Student: Which surface does the binder cover on this target, a prealbumin-like fold domain-containing protein from Bacillus?

Tutor: It covers a patch of strands and adjoining loops, where glutamates and a lysine lie among valines, threonines and a proline. Every structure and outcome we discuss is a computational prediction, not a measurement.

Student: The target sequence is: LSLKVENELVDKGSVEITKVDKESQKVLEGVVFEIQDEAGKVVTKVTTDKEGKAKISDLSVGNYKLVEVESLPGYKKLTEPVSFEIKKGMTEVLSLKVENELVDKGSVEIT

The starting minibinder, 63 residues long, is: SSEEERPLRPAYRRSMERYDGYFSPEEREPFDRAFEEATDEDSALEVKKRFNRELDRRMEARQ

Predicted structure:
């Protein structure tokens, strides 16, 4: 008797977000992201840690958007989602670096 | 005015609305109080970070 073991296809992937200040490159803790699918459904919510990192494991194969929903005080929130794809057979963690710009306070510029 | 810029409390309220159902009113109360008692932006930021960690934990547990 032989038992057919279904071929395991890696159908889940991981992504790691690194969040930094655009100018200084210092890490930013406490920035809130959503992972949304292509239809805009919230898959999960994550917050960057003391190293400015957030890792999401076990994402199904598909296309996603990384959406910043909360920036830190004084920072300009990212306005465009970052698209990414989890592909079948993906074995490495996908690395996404996201930068926030500090808001220029008190500037009076007439142009 | 000292009241003109307090962004973390509105952000907390928006999070409660956006992720409705993860906290009962009773579970919300300690965070509401902590934000009331935060006297500066650094204190409020620490409360917001603590709230976000707990929300993340609750959302993950529901999966």
């Amino acid at each position: 008797l032989s038992l057919k073991v279904e071929n395991e296809l890696v159908d889940k992937g991981s992504v790691e977000i690194t969040k930094v200040d655009k100018e200084s490159q210092k890490v930013l803790e406490g920035v809130v992201f959503e992972i949304q699918d292509e239809a805009g459904k919230v898959v999960t919510k994550v917050t960057t840690d003391k190293e400015g990192k957030a890792k999401i494991s076990d994402l199904s194969v598909g296309n996603y958007k990384l959406v910043e929903v909360e920036s830190l005080p004084g920072y300009k929130k990212l306005t465009e989602p970052v698209s990414f794809e989890i592909k079948k057979g993906m074995t490495e963690v996908l690395s996404l670096k996201v930068e926030n710009e500090l808001v220029d306070k008190g500037s009076v510029e007439i142009t | 005015s000292s009241e003109e810029e307090r962004p973390l409390r509105p952000a907390y309220r928006r999070s409660m609305e956006r992720y409705d159902g993860y906290f009962s009113p009773e579970e919300r109360e300690p965070f509401d109080r902590a934000f009331e008692e935060a006297t500066d932006e650094d204190s409020a930021l620490e409360v917001k970070k603590r709230f976000n960690r707990e929300l993340d934990r609750r959302m993950e547990a529901r999966q």

How do they meet?

Tutor: Mainly through the binder's first and third helices and a loop residue, Tyr19. Its Arg18, Lys48 and Lys49 pair with target Glu34, Glu70 and Glu29 respectively, and its Asp56 with target Lys45. All changes are to the binder, and each mutant is compared with the reference, the best design so far.

Student: What happens with histidine in place of Leu45, tyrosine in place of Lys48 and alanine in place of Glu60, all in helix 3?

Tutor: The modelled interface deteriorates. In the reference, Leu45 grazes target Leu72 and Pro73, Lys48 forms a salt bridge with Glu70, and Glu60 has no lasting contact. Tyrosine cannot replace that charge, but the mutant has no reliable placement on the target, so its new contacts are unknown.

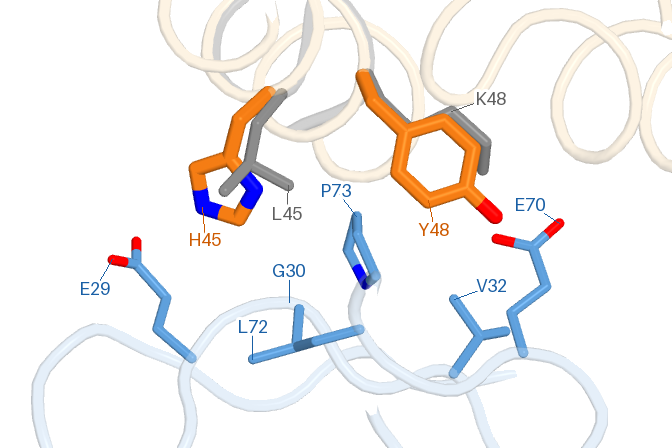
Histidine 45 and tyrosine 48 overlaid on the reference pose near target Glu29, Glu70 and Pro73, with old side chains gray, new ones orange and target residues blue. Throughout, dashed lines are the polar contacts of just the one model drawn; a bond that most other predictions lack is treated as absent in the text.

Student: And glutamate in place of Lys48, glutamine in place of Lys49 and glutamine in place of Asp56, on the same helix?

Tutor: These are predicted to weaken binding, and no clear pose emerges. They remove the charges that pair with target Glu70, Glu29 and Lys45. Glutamate 48 would also face a like charge, which may add repulsion.

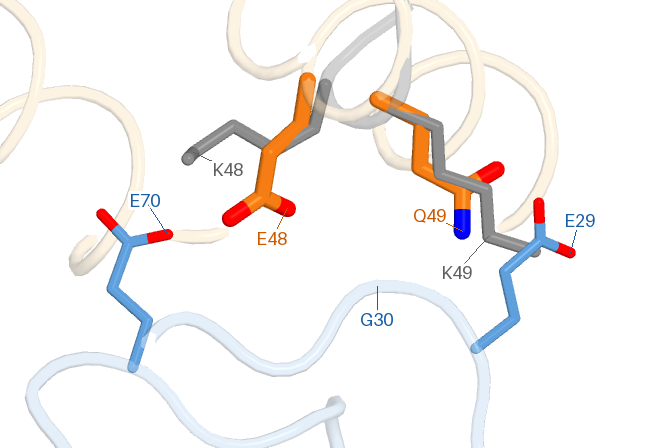
Glutamine 49 and glutamate 48 overlaid on the reference pose near target Glu29, Gly30 and Glu70.

Student: How about phenylalanine in place of Leu8, in helix 1, with tyrosine in place of Lys48?

Tutor: The modelled interface deteriorates, leaving the binder's position uncertain. Leu8 rests against target Pro73, where a rigid ring might fit less well, and the charge facing Glu70 goes too. Either could matter.

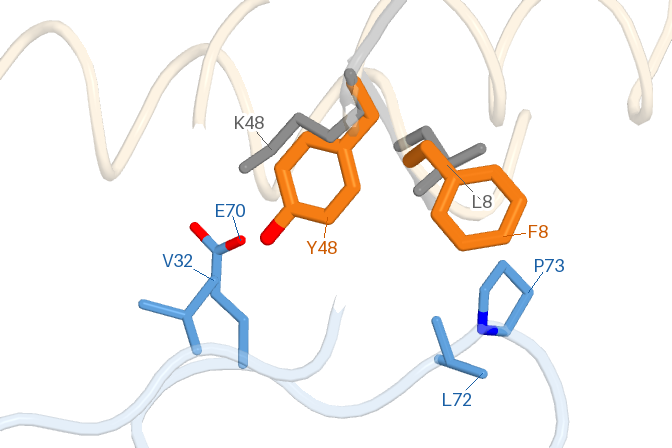
Tyrosine 48 and phenylalanine 8 overlaid on the reference pose near target Val32, Glu70 and Pro73.

Student: Suppose phenylalanine in place of Leu8 comes with histidine in place of Leu45?

Tutor: That pair is predicted to weaken binding. Both leucines lie by target Pro73, so replacing them together may disturb a small nonpolar patch. Without a trustworthy pose, that remains an inference.

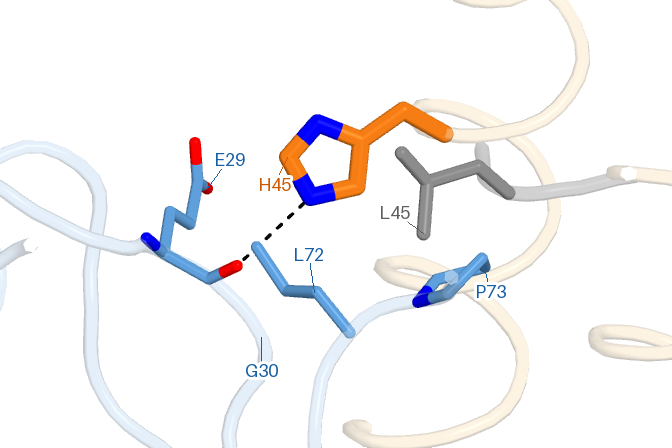
Histidine in place of Leu45, with target Glu29, Gly30, Leu72 and Pro73.

Student: What about glutamine in place of Ala11, in helix 1, and tyrosine in place of Lys49?

Tutor: The modelled interface deteriorates, with no settled arrangement. Ala11 only brushes target Glu70, whereas Lys49 both lies against Glu29 and pairs with its charge. Tyrosine gives up that pairing, though the glutamine could also be responsible.

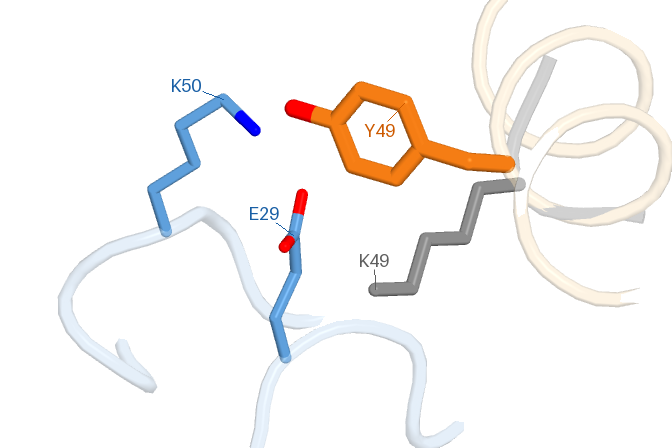
Tyrosine 49 overlaid on the reference pose near target Glu29 and Lys50.

Student: Take glutamine in place of Arg18, in helix 1, with arginine in place of Lys49 and alanine in place of Leu55, in helix 3.

Tutor: Binding is predicted to weaken, and the pose is unresolved. Arginine keeps the charge near target Glu29. However, glutamine cannot reproduce Arg18's salt bridge to Glu34, and alanine offers less surface than Leu55 does against target Lys45.

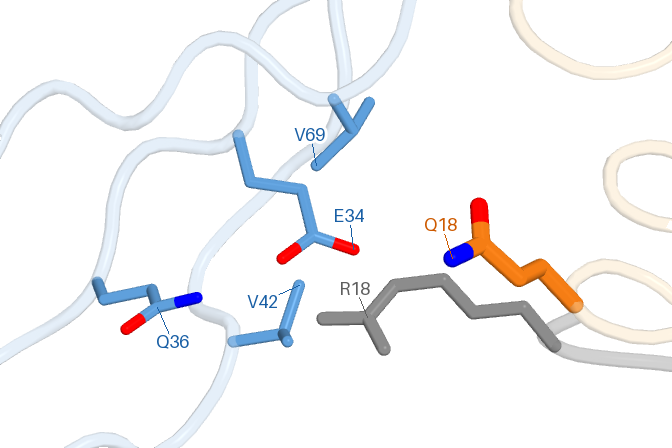
Glutamine 18 overlaid on the reference pose near target Glu34, Gln36 and Val69.

Student: What of histidine in place of Leu45, tyrosine in place of Lys48 and methionine in place of Lys49?

Tutor: The modelled interface improves greatly, and this mutant becomes the reference. His45 lies against target Glu29 and hydrogen-bonds to it. Met49 gives up the salt bridge but spreads over Glu29, Gly30 and Thr47, as a flexible nonpolar chain can. Tyr48 only skims Gly30, Val32 and Glu70.

Elsewhere, binder Arg14 now pairs with target Glu70, while Ser15 loses its hydrogen bond there. Binder Arg18 gains packing on Val69, and Asn52 a hydrogen bond to target Lys45.

Student: Is methionine the decisive change?

Tutor: Possibly, since the same histidine and tyrosine fare worse alongside alanine 60. But those mutants differ at both 49 and 60, so the credit belongs to the combination.

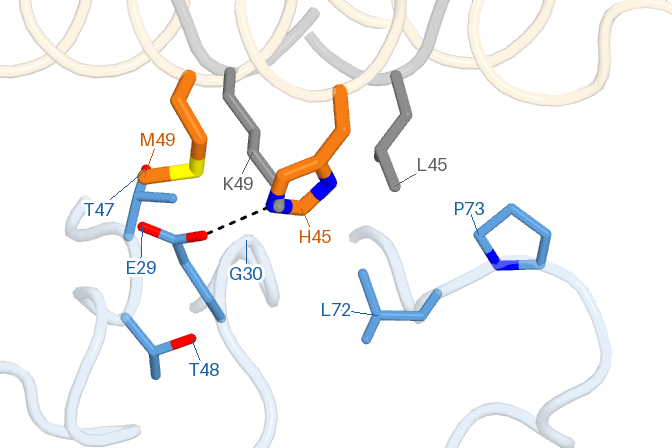
Methionine in place of Lys49 and histidine in place of Leu45, with target Glu29, Gly30, Thr47 and Pro73.

Student: From there, what do alanine in place of Glu3 and histidine in place of Tyr19 do, both in loops?

Tutor: They are predicted to weaken binding sharply, with no dependable pose. Glu3 has no persistent contact, while Tyr19 hydrogen-bonds to target Glu34 and packs against it and Lys45. The shorter histidine may not manage both jobs.

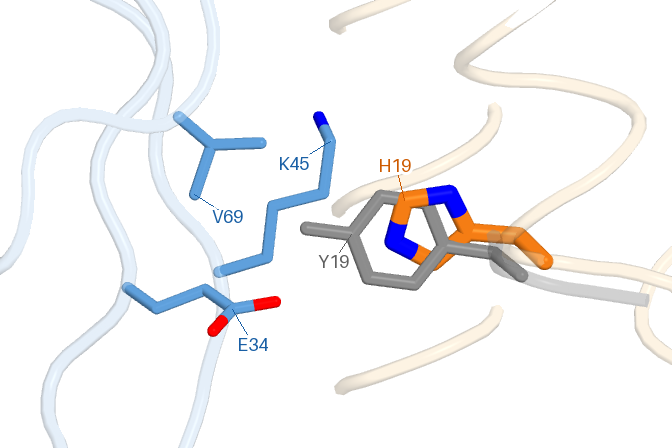
Histidine 19 overlaid on the reference pose near target Glu34, Lys45 and Val69.

Student: And lysine in place of Arg14, in helix 1, with lysine in place of Tyr19?

Tutor: The modelled interface deteriorates severely, and the placement is unclear. Lysine keeps Arg14's charge for target Glu70 but lacks its broad hydrogen-bonding group. At 19, it removes the ring and could put a positive charge beside target Lys45.

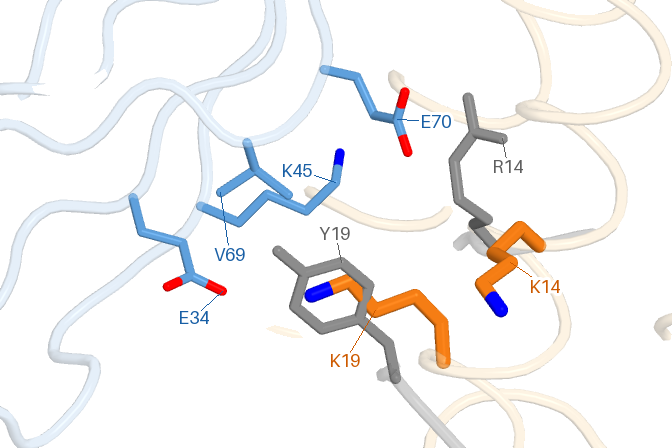
Lysines 19 and 14 overlaid on the reference pose near target Glu34, Lys45 and Glu70.

Student: In helix 3, how do lysine in place of Glu46, tyrosine in place of Arg53 and glutamate in place of Asp56 fare?

Tutor: Predicted binding weakens greatly, without a credible pose. Glu46 has no steady partner, and Arg53 just reaches target Glu29 and Asp49. Asp56 pairs with Lys45, packs against Val46 and hydrogen-bonds to Thr47, including its backbone. Glutamate's extra carbon might spoil that geometry, although the other changes also make the helix's charges different.

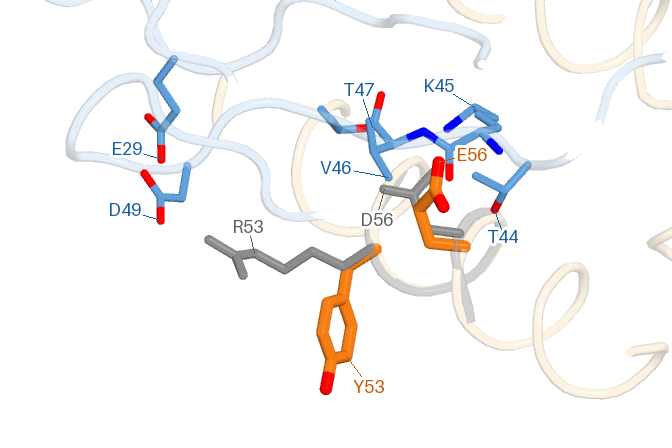
Glutamate 56 and tyrosine 53 overlaid on the reference pose near target Glu29, Lys45, Thr47 and Asp49.

Student: What follows from alanine in place of Pro7, in the loop before helix 1, and leucine in place of Ala11?

Tutor: The modelled interface deteriorates markedly, and the binder finds no definite position. Pro7 packs against target Pro73, and alanine loses both its ring and its stiffness. Leucine would also put nonpolar bulk beside the charged Glu70.

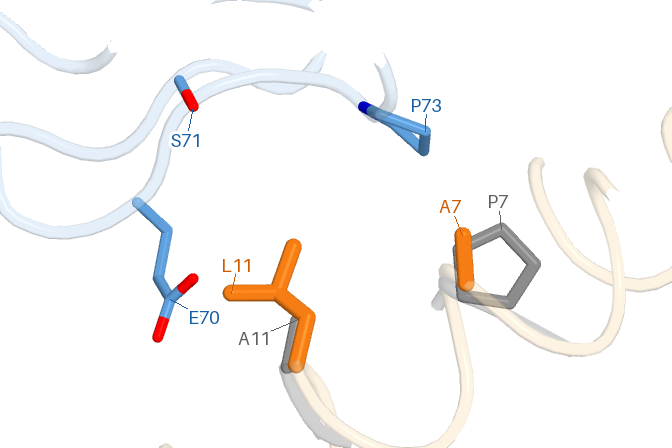
Leucine 11 and alanine 7 overlaid on the reference pose near target Glu70, Ser71 and Pro73.

Student: Consider lysine in place of Arg14, methionine in place of Leu55 and asparagine in place of Asp56.

Tutor: These are predicted to weaken binding greatly. The binder adopts a different pose, in which Lys14 pairs with target Asp104 instead of Glu70. Met55 has no stable contact, and Asn56 merely grazes Gly30. The hold these two positions have on target Lys45 is gone, so even conservative changes can together relocate a modelled binder.

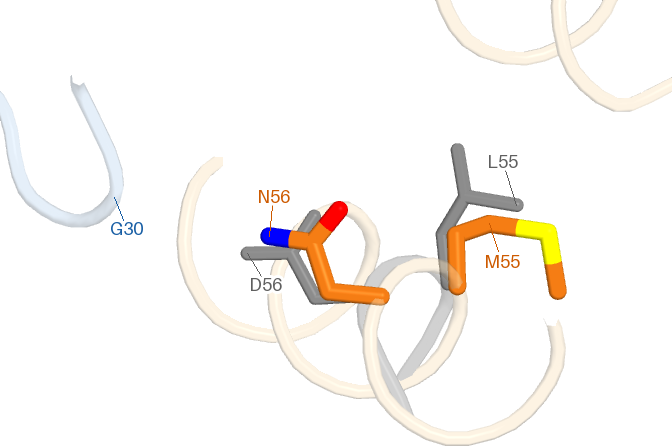
Asparagine in place of Asp56 and methionine in place of Leu55 near target Gly30, with the old binder laid onto the new pose.

Student: What about phenylalanine in place of His45 and alanine in place of Asp56?

Tutor: The modelled interface deteriorates steeply, with no convincing pose. Phenylalanine cannot make histidine's hydrogen bond to target Glu29, and alanine cannot make aspartate's polar links to Lys45 and Thr47. Both losses are plausible causes.

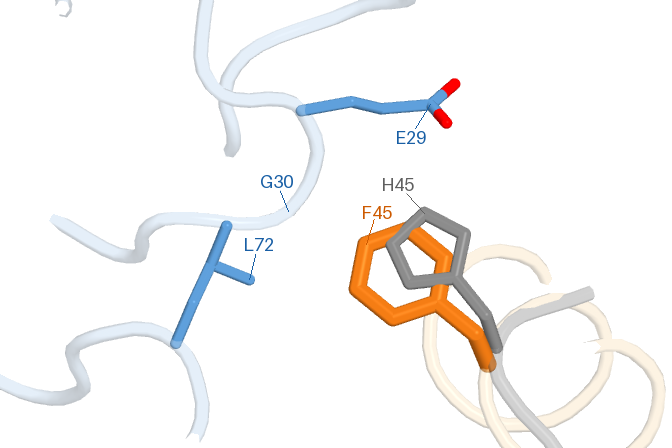
Phenylalanine 45 overlaid on the reference pose near target Glu29, Gly30 and Leu72.

Student: And leucine in place of Met49 with tyrosine in place of Met59, further along helix 3?

Tutor: A large weakening of binding is predicted, and the pose is uncertain. Branched leucine may not follow target Glu29, Gly30 and Thr47 as methionine does. Tyrosine may likewise be too bulky where Met59 rests against target Lys45.

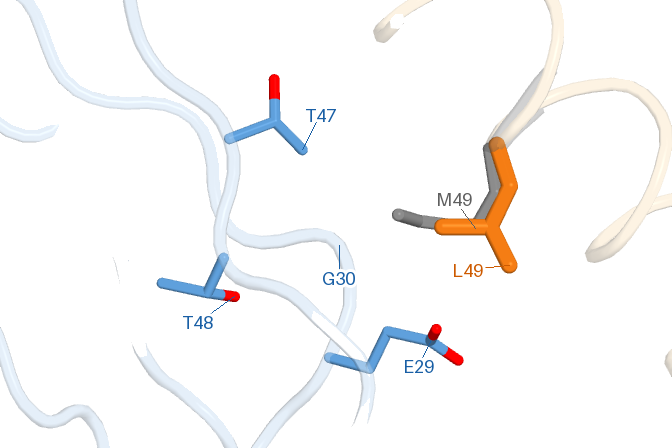
Leucine 49 overlaid on the reference pose near target Glu29, Gly30 and Thr47.

Student: How does glutamine in place of Arg18 do with leucine in place of Met59?

Tutor: The modelled interface deteriorates substantially, leaving no reliable pose. Arg18 pairs with target Glu34 and packs against Val69, and glutamine is both shorter and neutral. Leucine might also sit differently on Lys45, so the effects cannot be separated.

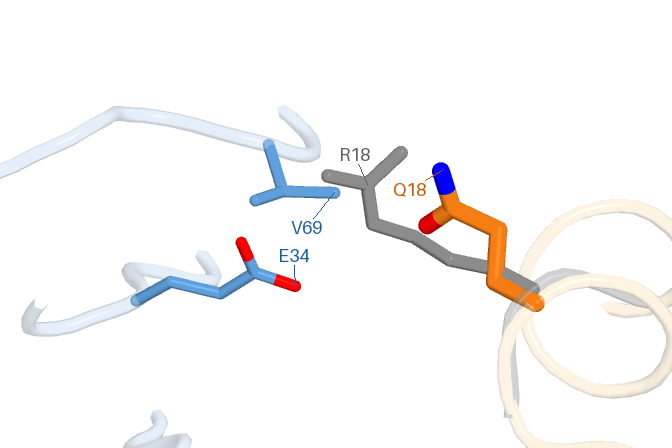
Glutamine 18 overlaid on the reference pose near target Glu34 and Val69.

Student: What happens with lysine in place of Ala11 and histidine in place of Asn52, in helix 3?

Tutor: The pair is predicted to strengthen binding, and both changes pass into the new reference. Where alanine hardly reaches the target, Lys11 packs against Glu70 and Pro73, forms a salt bridge with Glu70 and hydrogen-bonds to the Ser71 backbone. His52 keeps asparagine's packing on Thr47 and hydrogen bond to Lys45, and also reaches Val32. Each seems to add contact while preserving what is there, but their shares are unknown.

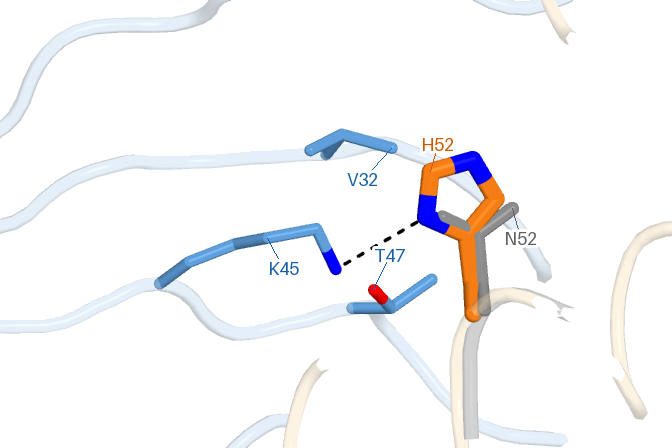
Histidine in place of Asn52, with target Val32, Lys45 and Thr47.

Student: What about arginine in place of Glu3, alanine in place of Pro7 and leucine in place of Arg14?

Tutor: The modelled interface deteriorates sharply, and no firm placement results. Position 3 has no regular contact to lose. Alanine again removes the ring against target Pro73, and leucine cannot pair with Glu70 as Arg14 does.

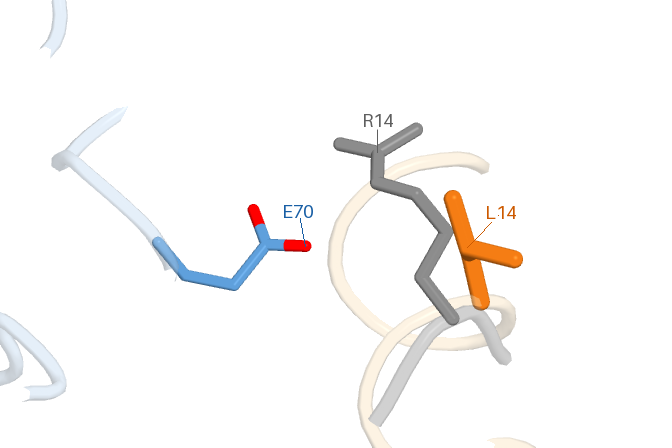
Leucine 14 overlaid on the reference pose near target Glu70.

Student: And tryptophan in place of Pro7, leucine in place of Arg18 and threonine in place of Tyr48?

Tutor: Binding is predicted to weaken greatly, with the pose left in doubt. Tryptophan may crowd target Pro73, and leucine forfeits the salt bridge to Glu34. Tyr48 only lightly touches the target, but threonine is less comfortable in a helix.

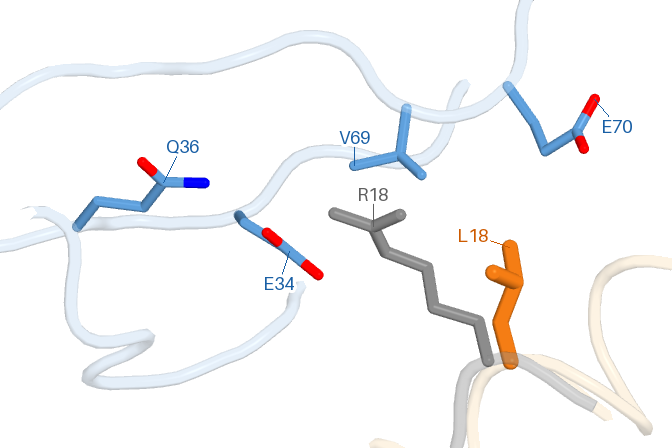
Leucine 18 overlaid on the reference pose near target Glu34, Val69 and Glu70.

Student: Which design comes out best overall?

Tutor: The one carrying Lys11, His45, Tyr48, Met49 and His52. Its interface is confidently modelled and is predicted to bind far more strongly than the start. Its sequence is: SSEEERPLRPKYRRSMERYDGYFSPEEREPFDRAFEEATDEDSAHEVYMRFHRELDRRMEARQ

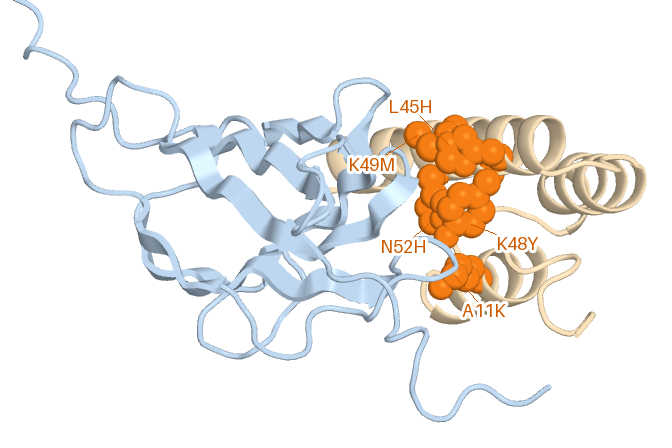
The whole final complex, with the target pale blue, the binder pale orange and side chains that differ from the start as orange spheres.

Student: So what does this target want from a binder?

Tutor: The predictions favor long, positive side chains at 11, 14 and 18, facing target Glu70 and Glu34, with Pro7 and Leu8 against Pro73. They favor tyrosine at 19, whose ring and hydroxyl serve Glu34 and Lys45.

Along helix 3, they favor histidine at 45 and arginine at 53 for target Glu29, flexible methionine at 49 over Gly30 and Thr47, and histidine at 52 reaching Val32. A short acid at 56 ties down Lys45 and Thr47, while nonpolar Leu55 and Met59 cover the lysine.

They argue against removing the charges at 14, 18 and 56, losing Pro7 or Tyr19, or assuming similar side chains are interchangeable. Since every mutant combines changes, these preferences are best supported as a set.